# Exploring a minibinder's interface with a GCN5 family N-acetyltransferase

Target, a GCN5 family N-acetyltransferase from Fusobacteriaceae: MKIRQIEAGDAEKFLRMLKKLDSETEFMMYEPGERRTTLEEQREIIERVQKNGDPVFLVENEEEIVGFLGGRRGTFNRVKHTVYIAMGIVEGYRGQGIGRKLMEQLDRWNVENDISRSELTVMCHNERAVSLYEGMGYQIEGRRKKSLLVDGRFVDEYYMGKTY

Starting binder, 87 residues: GDDDDDDDDPVIRELRAMLAEGELQARRIERLRRDGDASEEEIREAIDDLRQDFLVTKDFAGIFGGASPRRARRLLREYERILDRVR

Predicted complex (target, then binder):
């Protein structure tokens, strides 16, 4: 398995992985089959994200993309020191230390790029993810009550942050 | 839910920031057209830049917006209206 930054040539494999995640998890905005992004659009998105300097790290296994960590830097001067992140790993590759390796790559990028704060949200009952983030130095900064409706049940989220 | 609760969501805050930047770009395009100093190609390029920023915004919402999907979709519709205003 190899971790690297995304390139425009990855558009097809990345889009395929995103569609797989849409069908595996409730954390994506799109329901299964709802994502209509074309290959050309995905390529344009990747090129624009790179031009903007936002980080996207991929996990590649045997010519497929099986996971990612993406970040979005704050747009305004008062928040340009921040990044908001999301991570997705395809089922079957979870629990193999891939999440930790992605987070370590992000830490290096954050230091090199003058990020002072990295932040995310996570479902409170996702104990594995919460443990991973705490092990990487993230702290719970708040609990968002009933922030999600999942399968007819309200779910709380943690708001977590790490400072450098 | 209450809109105030959604205002504390970092994804919604970032989507609003992206929307605000899109509005500034759209106003710049409107000024360029009104003033007549920009070529048709320069205006077309500025509109295409805004379209690409909308695609990035939509992708961001698709990855990060699942915590507040109704609010994220509403902000995307607002952004699309901004783009429509200039194209």
């Amino acid at each position: 398995m190899k971790i690297r930054q995304i390139e425009a040539g990855d558009a097809e494999k990345f889009l395929r992985m995103l569609k797989k995640l849409d069908s595996e998890t409730e954390f994506m905005m799109y329901e299964p089959g709802e994502r209509r992004t074309t290959l050309e659009e995905q390529r344009e998105i990747i090129e624009r994200v790179q031009k903007n300097g936002d980080p996207v790290f991929l996990v590649e296994n045997e010519e497929e993309i099986v996971g990612f960590l993406g970040g979005r830097r704050g747009t305004f001067n008062r928040v340009k020191h921040t990044v908001y992140i999301a991570m997705g790993i395809v089922e079957g590759y979870r629990g193999q230390g891939i999440g930790r390796k992605l987070m370590e790559q992000l830490d290096r990028w954050n230091v090199e790029n003058d990020i002072s704060r990295s932040e995310l949200t996570v479902m409170c009952h996702n104990e594995r993810a919460v443990s991973l983030y705490e092990g990487m130095g993230y702290q719970i900064e708040g609990r968002r009550k009933k922030s999600l409706l999942v399968d007819g049940r309200f779910v709380d989220e943690y708001y977590m942050g790490k400072t450098y | 839910g209450d809109d105030d609760d959604d205002d504390d969501d970092p994804v919604i805050r970032e989507l609003r920031a992206m929307l605000a930047e899109g509005e500034l770009q759209a106003r710049r395009i409107e000024r360029l057209r009104r003033d007549g100093d920009a070529s048709e190609e320069e205006i077309r390029e500025a509109i295409d830049d805004l379209r690409q920023d909308f695609l990035v915004t939509k992708d961001f919402a698709g990855i990060f917006g699942g915590a507040s999907p109704r609010r994220a979709r509403r902000l995307l519709r607002e952004y699309e209206r901004i783009l429509d205003r200039v194209r």

The target site includes a helix bearing Glu44, Ile45 and Arg48, strands bearing Arg72, Tyr84, Arg144 and Glu157, and loops around Met29 and Phe76. All structures and binding changes here are computed, and none is confirmed by measurement.

Each mutant is compared with the parent, the best design so far. Replacements are always in the binder, and they carry forward only where stated.

## The central helix and its neighbours

What is the net effect on binding of p.Ser68Glu/p.Leu76Phe?

Prediction: A large loss. In the parent, Ser68 only grazes target Arg144, and Leu76 grazes target Met29. The mutant cannot be placed reliably on the target, so its contacts offer no explanation.

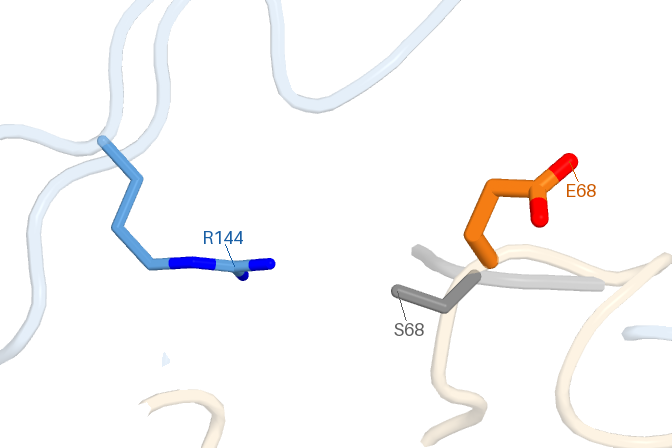
The p.Ser68Glu replacement overlaid on the parent's pose near target Arg144, with the old side chain gray, the new one orange and target residues blue. Only one of the repeated predictions is pictured each time, with dashes for its possible hydrogen bonds; the discussion ignores those that don't recur across predictions.

Does p.Leu55Met/p.Phe60Gln weaken or strengthen binding?

Prediction: It weakens binding. The parent's Leu55 rests against target Glu41 and Ile45, and its Phe60 against target Arg72. The mutant's binding position is uncertain. Losing a flat ring beside arginine may be costly, but the two replacements cannot be separated.

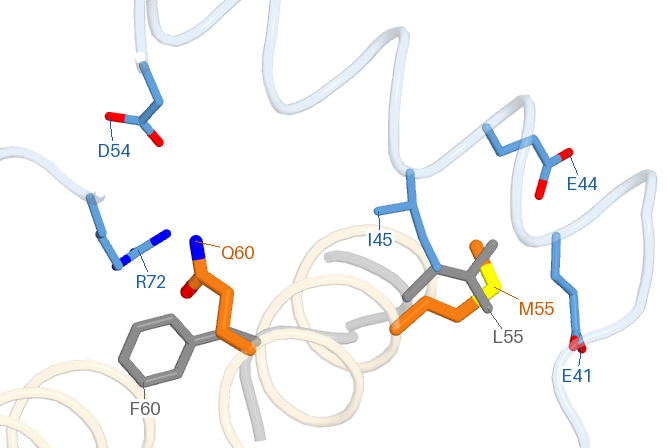
The p.Leu55Met/p.Phe60Gln replacements with target Glu41, Glu44, Ile45 and Arg72.

Would the binder bind better or worse after p.Val11Thr/p.Phe64Leu?

Prediction: Worse, apparently. Binder Val11 lies against target Tyr84, whereas the more polar Thr11 finds no lasting contact. Binder Leu64 retains phenylalanine's contacts with target Tyr84 and Ala86 but loses Ile85. Either replacement could be responsible.

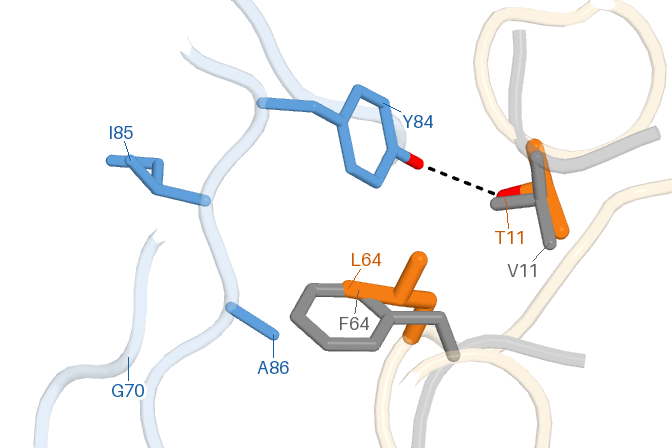
The p.Val11Thr/p.Phe64Leu replacements with target Tyr84, Ile85 and Ala86.

How does p.Ala67Arg compare with the parent?

Prediction: It probably outperforms the parent. The small alanine only skims the target, while arginine reaches target Thr121 and Leu148 and forms a salt bridge with Glu157. These gains seem to outweigh the nearby positive charge of target Arg144. This mutant becomes the parent.

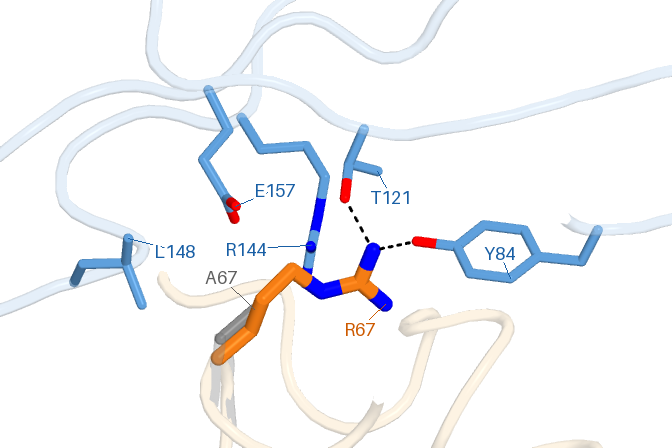
The p.Ala67Arg replacement with target Thr121, Arg144, Leu148 and Glu157.

## The charged rim

What is the net effect of p.Arg51Asn/p.Arg73Tyr?

Prediction: A large loss in binding. Binder Arg51 pairs with target Glu44. Binder Arg73 pairs with target Glu34, lies against Met29 and hydrogen-bonds to its backbone. No dependable pose emerges for the mutant, but removing two positive charges that face glutamates is a plausible cause.

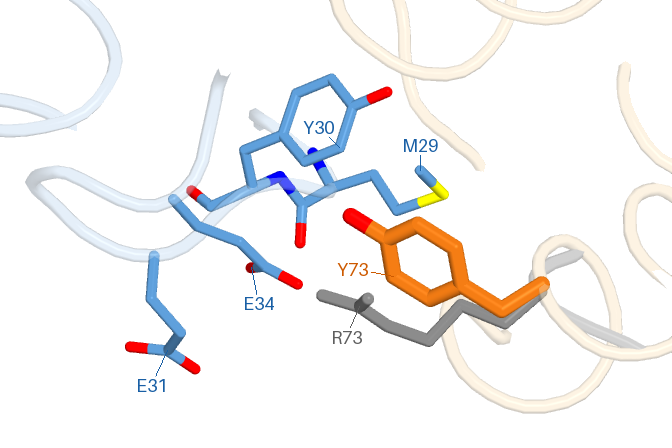
The p.Arg73Tyr replacement overlaid on the parent's pose near target Met29 and Glu34.

Does p.Asp53Tyr/p.Ala72Ile weaken or strengthen binding?

Prediction: It weakens binding greatly. Binder Asp53 forms a salt bridge with target Arg48, which neutral tyrosine cannot reproduce, and binder Ala72 just brushes target Met29. Without a reliable model of the bound mutant, lost charge and added bulk both remain possible causes.

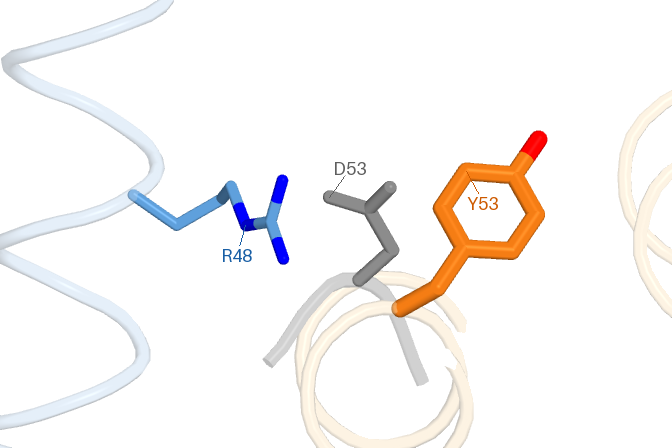
The p.Asp53Tyr replacement with target Arg48.

Would binding be better or worse after p.Asp5Glu?

Prediction: Neither; it should be similar. The backbone hydrogen bond from binder Asp5 to target Arg144 disappears, and Glu5 has no steady partner. Binder Arg73 also leaves target Met29, while binder Asp8 gains a backbone hydrogen bond to target Tyr159. The bond at position 5 appears dispensable.

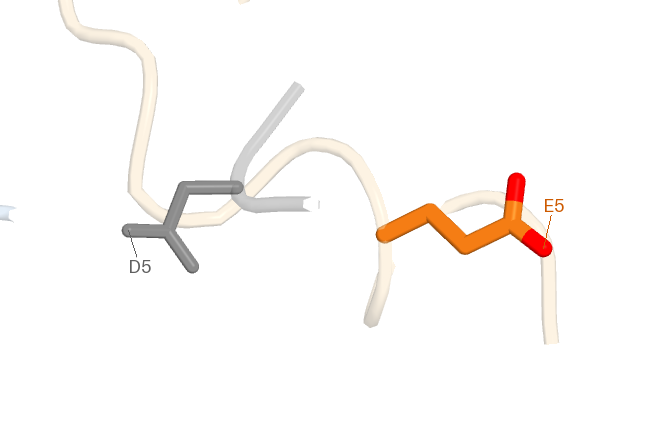
The p.Asp5Glu replacement, with the parent overlaid on the mutant's pose and no target residue close enough to draw.

## The strands and the Phe76 loop

How does p.Phe64Ala compare with the parent?

Prediction: It probably outperforms the parent by a wide margin. Alanine gives up the ring's packing against target Tyr84, Ile85 and Ala86, while binder Ala17 and Glu21 settle against target Thr75. Removing the bulk may let the binder seat differently. The earlier leucine is still fairly large and comes with a second replacement, so it need not behave alike. This mutant becomes the parent.

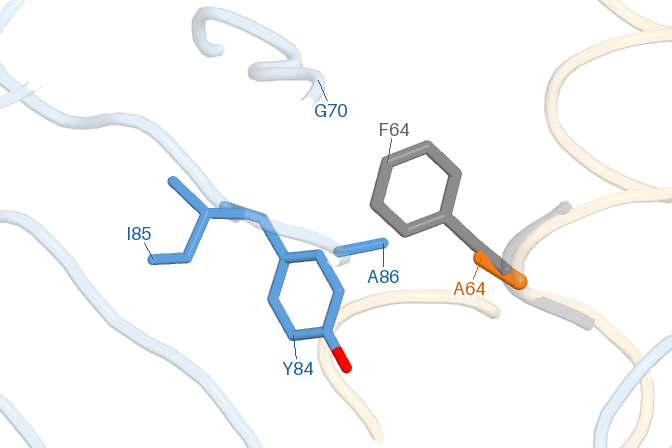
The p.Phe64Ala replacement with target Tyr84, Ile85 and Ala86.

What is the net effect of p.Glu21Ala/p.Asp53Glu?

Prediction: A large loss in binding. Binder Glu53 keeps the salt bridge to target Arg48 and adds one to Arg72. However, binder positions 21 and 17 stop packing against target Thr75, binder Glu14 loses its hydrogen bond there, and binder Met18 leaves target Arg72. Loosening this helix may outweigh the extra bridge, though neither replacement is tested alone.

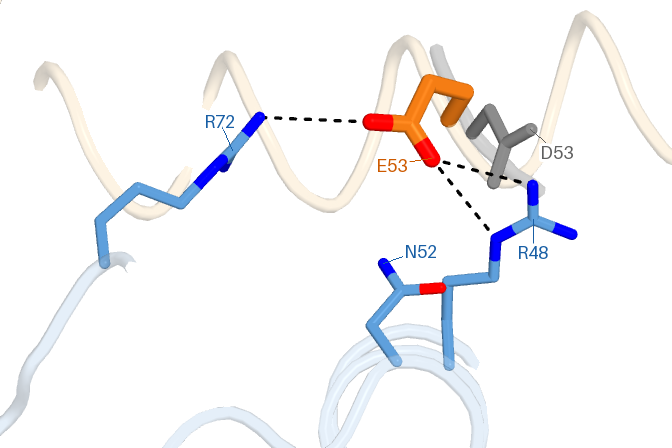
The p.Asp53Glu replacement with target Arg48, Asn52 and Arg72.

Does p.Arg67Asn weaken or strengthen binding?

Prediction: It weakens binding sharply. Asparagine still hydrogen-bonds to target Thr121 but loses the packing against Leu148 and the salt bridge with Glu157. Backbone bonds from binder Gly62 and Gly66 to the target also disappear. Arginine beats both alanine and asparagine here, suggesting that reach and positive charge matter.

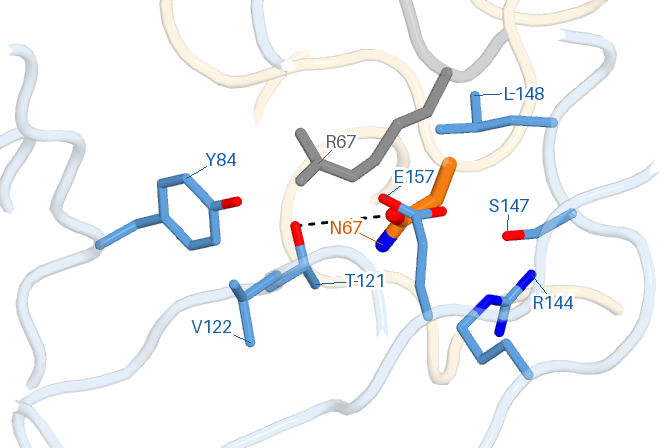
The p.Arg67Asn replacement with target Thr121, Leu148 and Glu157.

Would the binder bind better or worse after p.Glu21Tyr/p.Ser68Phe?

Prediction: Better. Binder Tyr21 keeps glutamate's contact with target Thr75 and extends to Phe76. Binder Phe68 lies against target Arg144, where serine has no lasting contact. Rings can pack well against both aromatic and arginine side chains, so either replacement or both may help. This mutant becomes the parent.

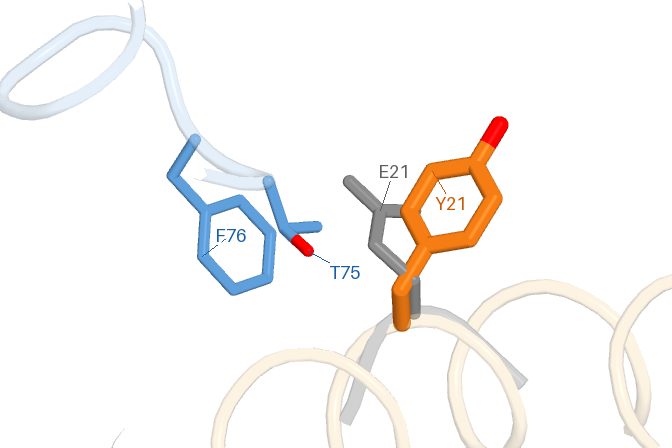
The p.Glu21Tyr replacement with target Thr75 and Phe76.

## The Arg48 helix and the surrounding loops

How does p.Arg73Lys compare with the parent?

Prediction: It probably matches the parent. Lysine preserves the salt bridge with target Glu34 and the packing against Met29, but not the hydrogen bond to Met29's backbone. A long, positive side chain seems sufficient. The parent keeps arginine.

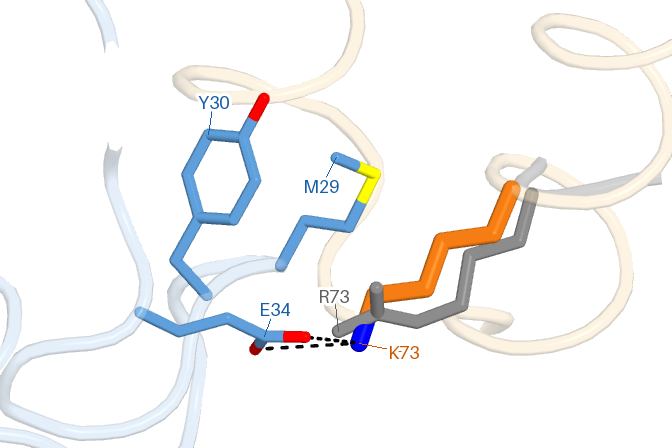
The p.Arg73Lys replacement with target Met29, Tyr30 and Glu34.

What is the net effect of p.Asp8Arg/p.Gln52Gly?

Prediction: A large loss in binding. Binder Asp8 has no steady partner, and arginine there only grazes target Tyr159. Binder Gln52 rests against target Arg48, which glycine hardly reaches. The contacts point toward position 52, but this pair cannot establish the cause.

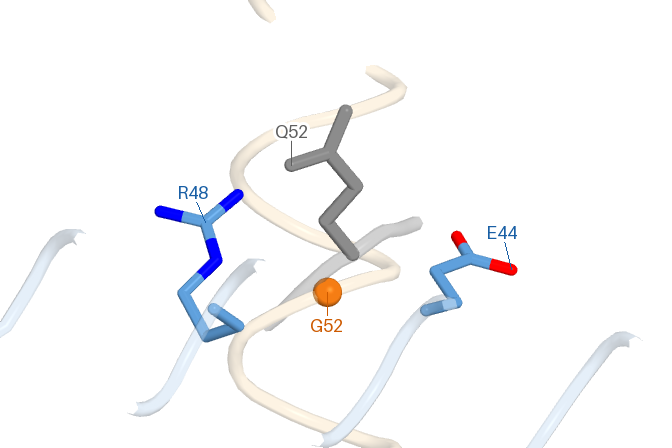
The p.Gln52Gly replacement with target Glu44 and Arg48.

Does p.Gln52Gly alone weaken or strengthen binding?

Prediction: It weakens binding greatly, even with position 8 unchanged. The mutant has no trustworthy bound pose. Glycine lacks the side chain that meets target Arg48, and its flexibility may also destabilize the binder's helix.

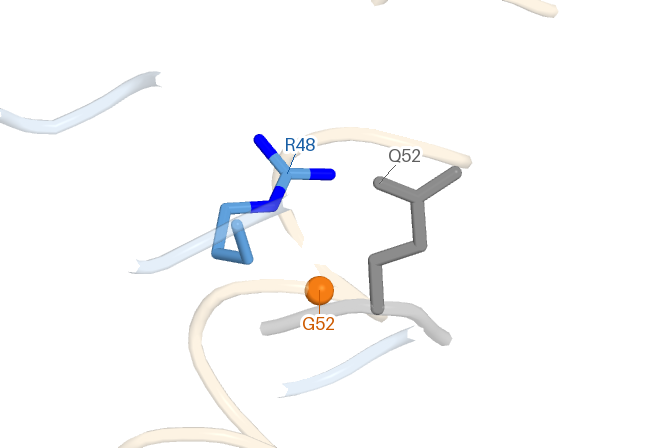
The single p.Gln52Gly replacement with target Arg48.

Would binding be better or worse after p.Leu24Met?

Prediction: Neither; it should be similar. Methionine settles against target Phe76, which leucine only brushes, but the added contact brings no clear benefit. The parent keeps leucine.

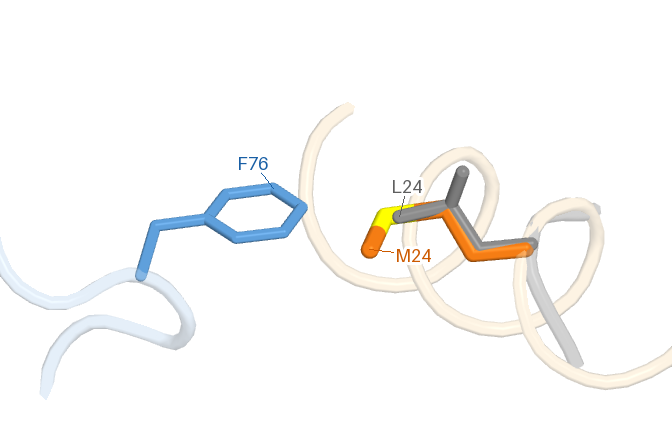
The p.Leu24Met replacement with target Phe76.

How does p.Asp5Glu/p.Gly66Tyr compare with the parent?

Prediction: It probably falls far short of the parent. Either acid at binder position 5 only skims target Arg144. Binder Gly66 shares a backbone hydrogen bond with target Phe27, whereas tyrosine loses it and merely grazes target Met29 and Glu34. Since p.Asp5Glu alone makes little difference in an earlier parent, tyrosine is the likelier cause, perhaps because this loop needs glycine's backbone freedom.

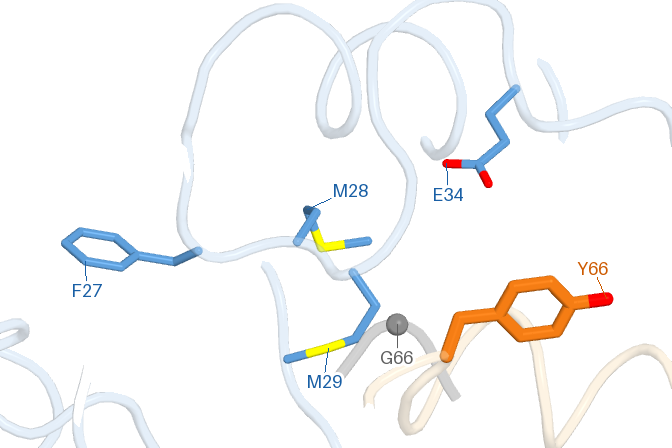
The p.Gly66Tyr replacement with target Phe27, Met29 and Glu34.

What is the net effect of p.Gly62His?

Prediction: A large loss in binding. Histidine meets target Tyr30 but forfeits glycine's backbone hydrogen bond with target Met29. Binder Ala61 stops packing against that methionine, and binder Arg73 loses its hydrogen bond to it. The added side chain may hold the two backbones apart.

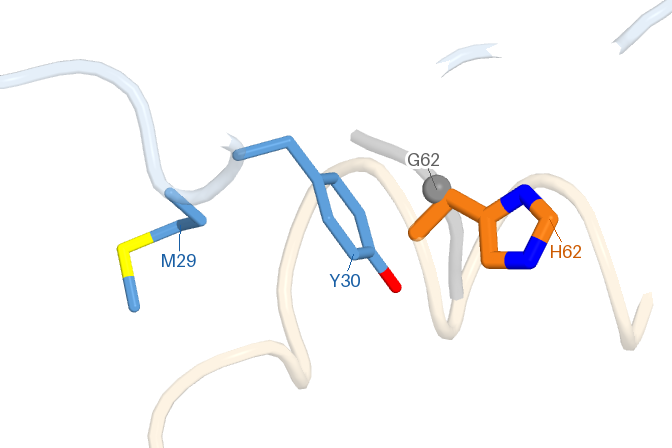
The p.Gly62His replacement with target Met29 and Tyr30.

## The whole interface

The best design carries p.Glu21Tyr/p.Phe64Ala/p.Ala67Arg/p.Ser68Phe. It is predicted to bind far better than the starting binder, and its interface is modelled with confidence.

Final sequence: GDDDDDDDDPVIRELRAMLAYGELQARRIERLRRDGDASEEEIREAIDDLRQDFLVTKDFAGIAGGRFPRRARRLLREYERILDRVR

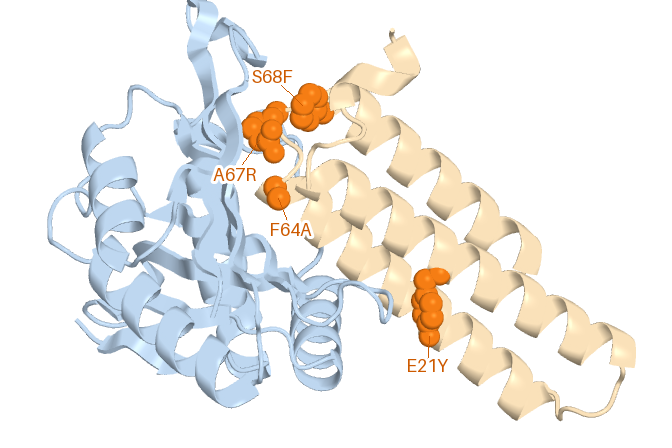
The final complex, with the target pale blue, the binder pale orange and the side chains that differ from the start as orange spheres.

The predictions most clearly favor a small alanine at binder position 64 and a long, positive arginine at 67, reaching target Glu157. They also favor aromatic rings at binder positions 21 and 68, tested only together, against target Phe76 and Arg144. Binder position 73 accepts arginine or lysine opposite target Glu34.

The models also favor keeping binder Gln52 against target Arg48, and glycines at binder positions 62 and 66 beside the target's Phe27–Met29 backbone. The binder's nonpolar Val11, Leu55 and Phe60 and charged Arg51 and Asp53 look worth retaining, though that evidence comes from paired replacements.

The predictions argue against bulk at binder positions 62 and 66, glycine at 52 and a short, neutral side chain at 67. They also caution against judging a replacement by its own contacts, since a local gain can come with losses elsewhere in the interface.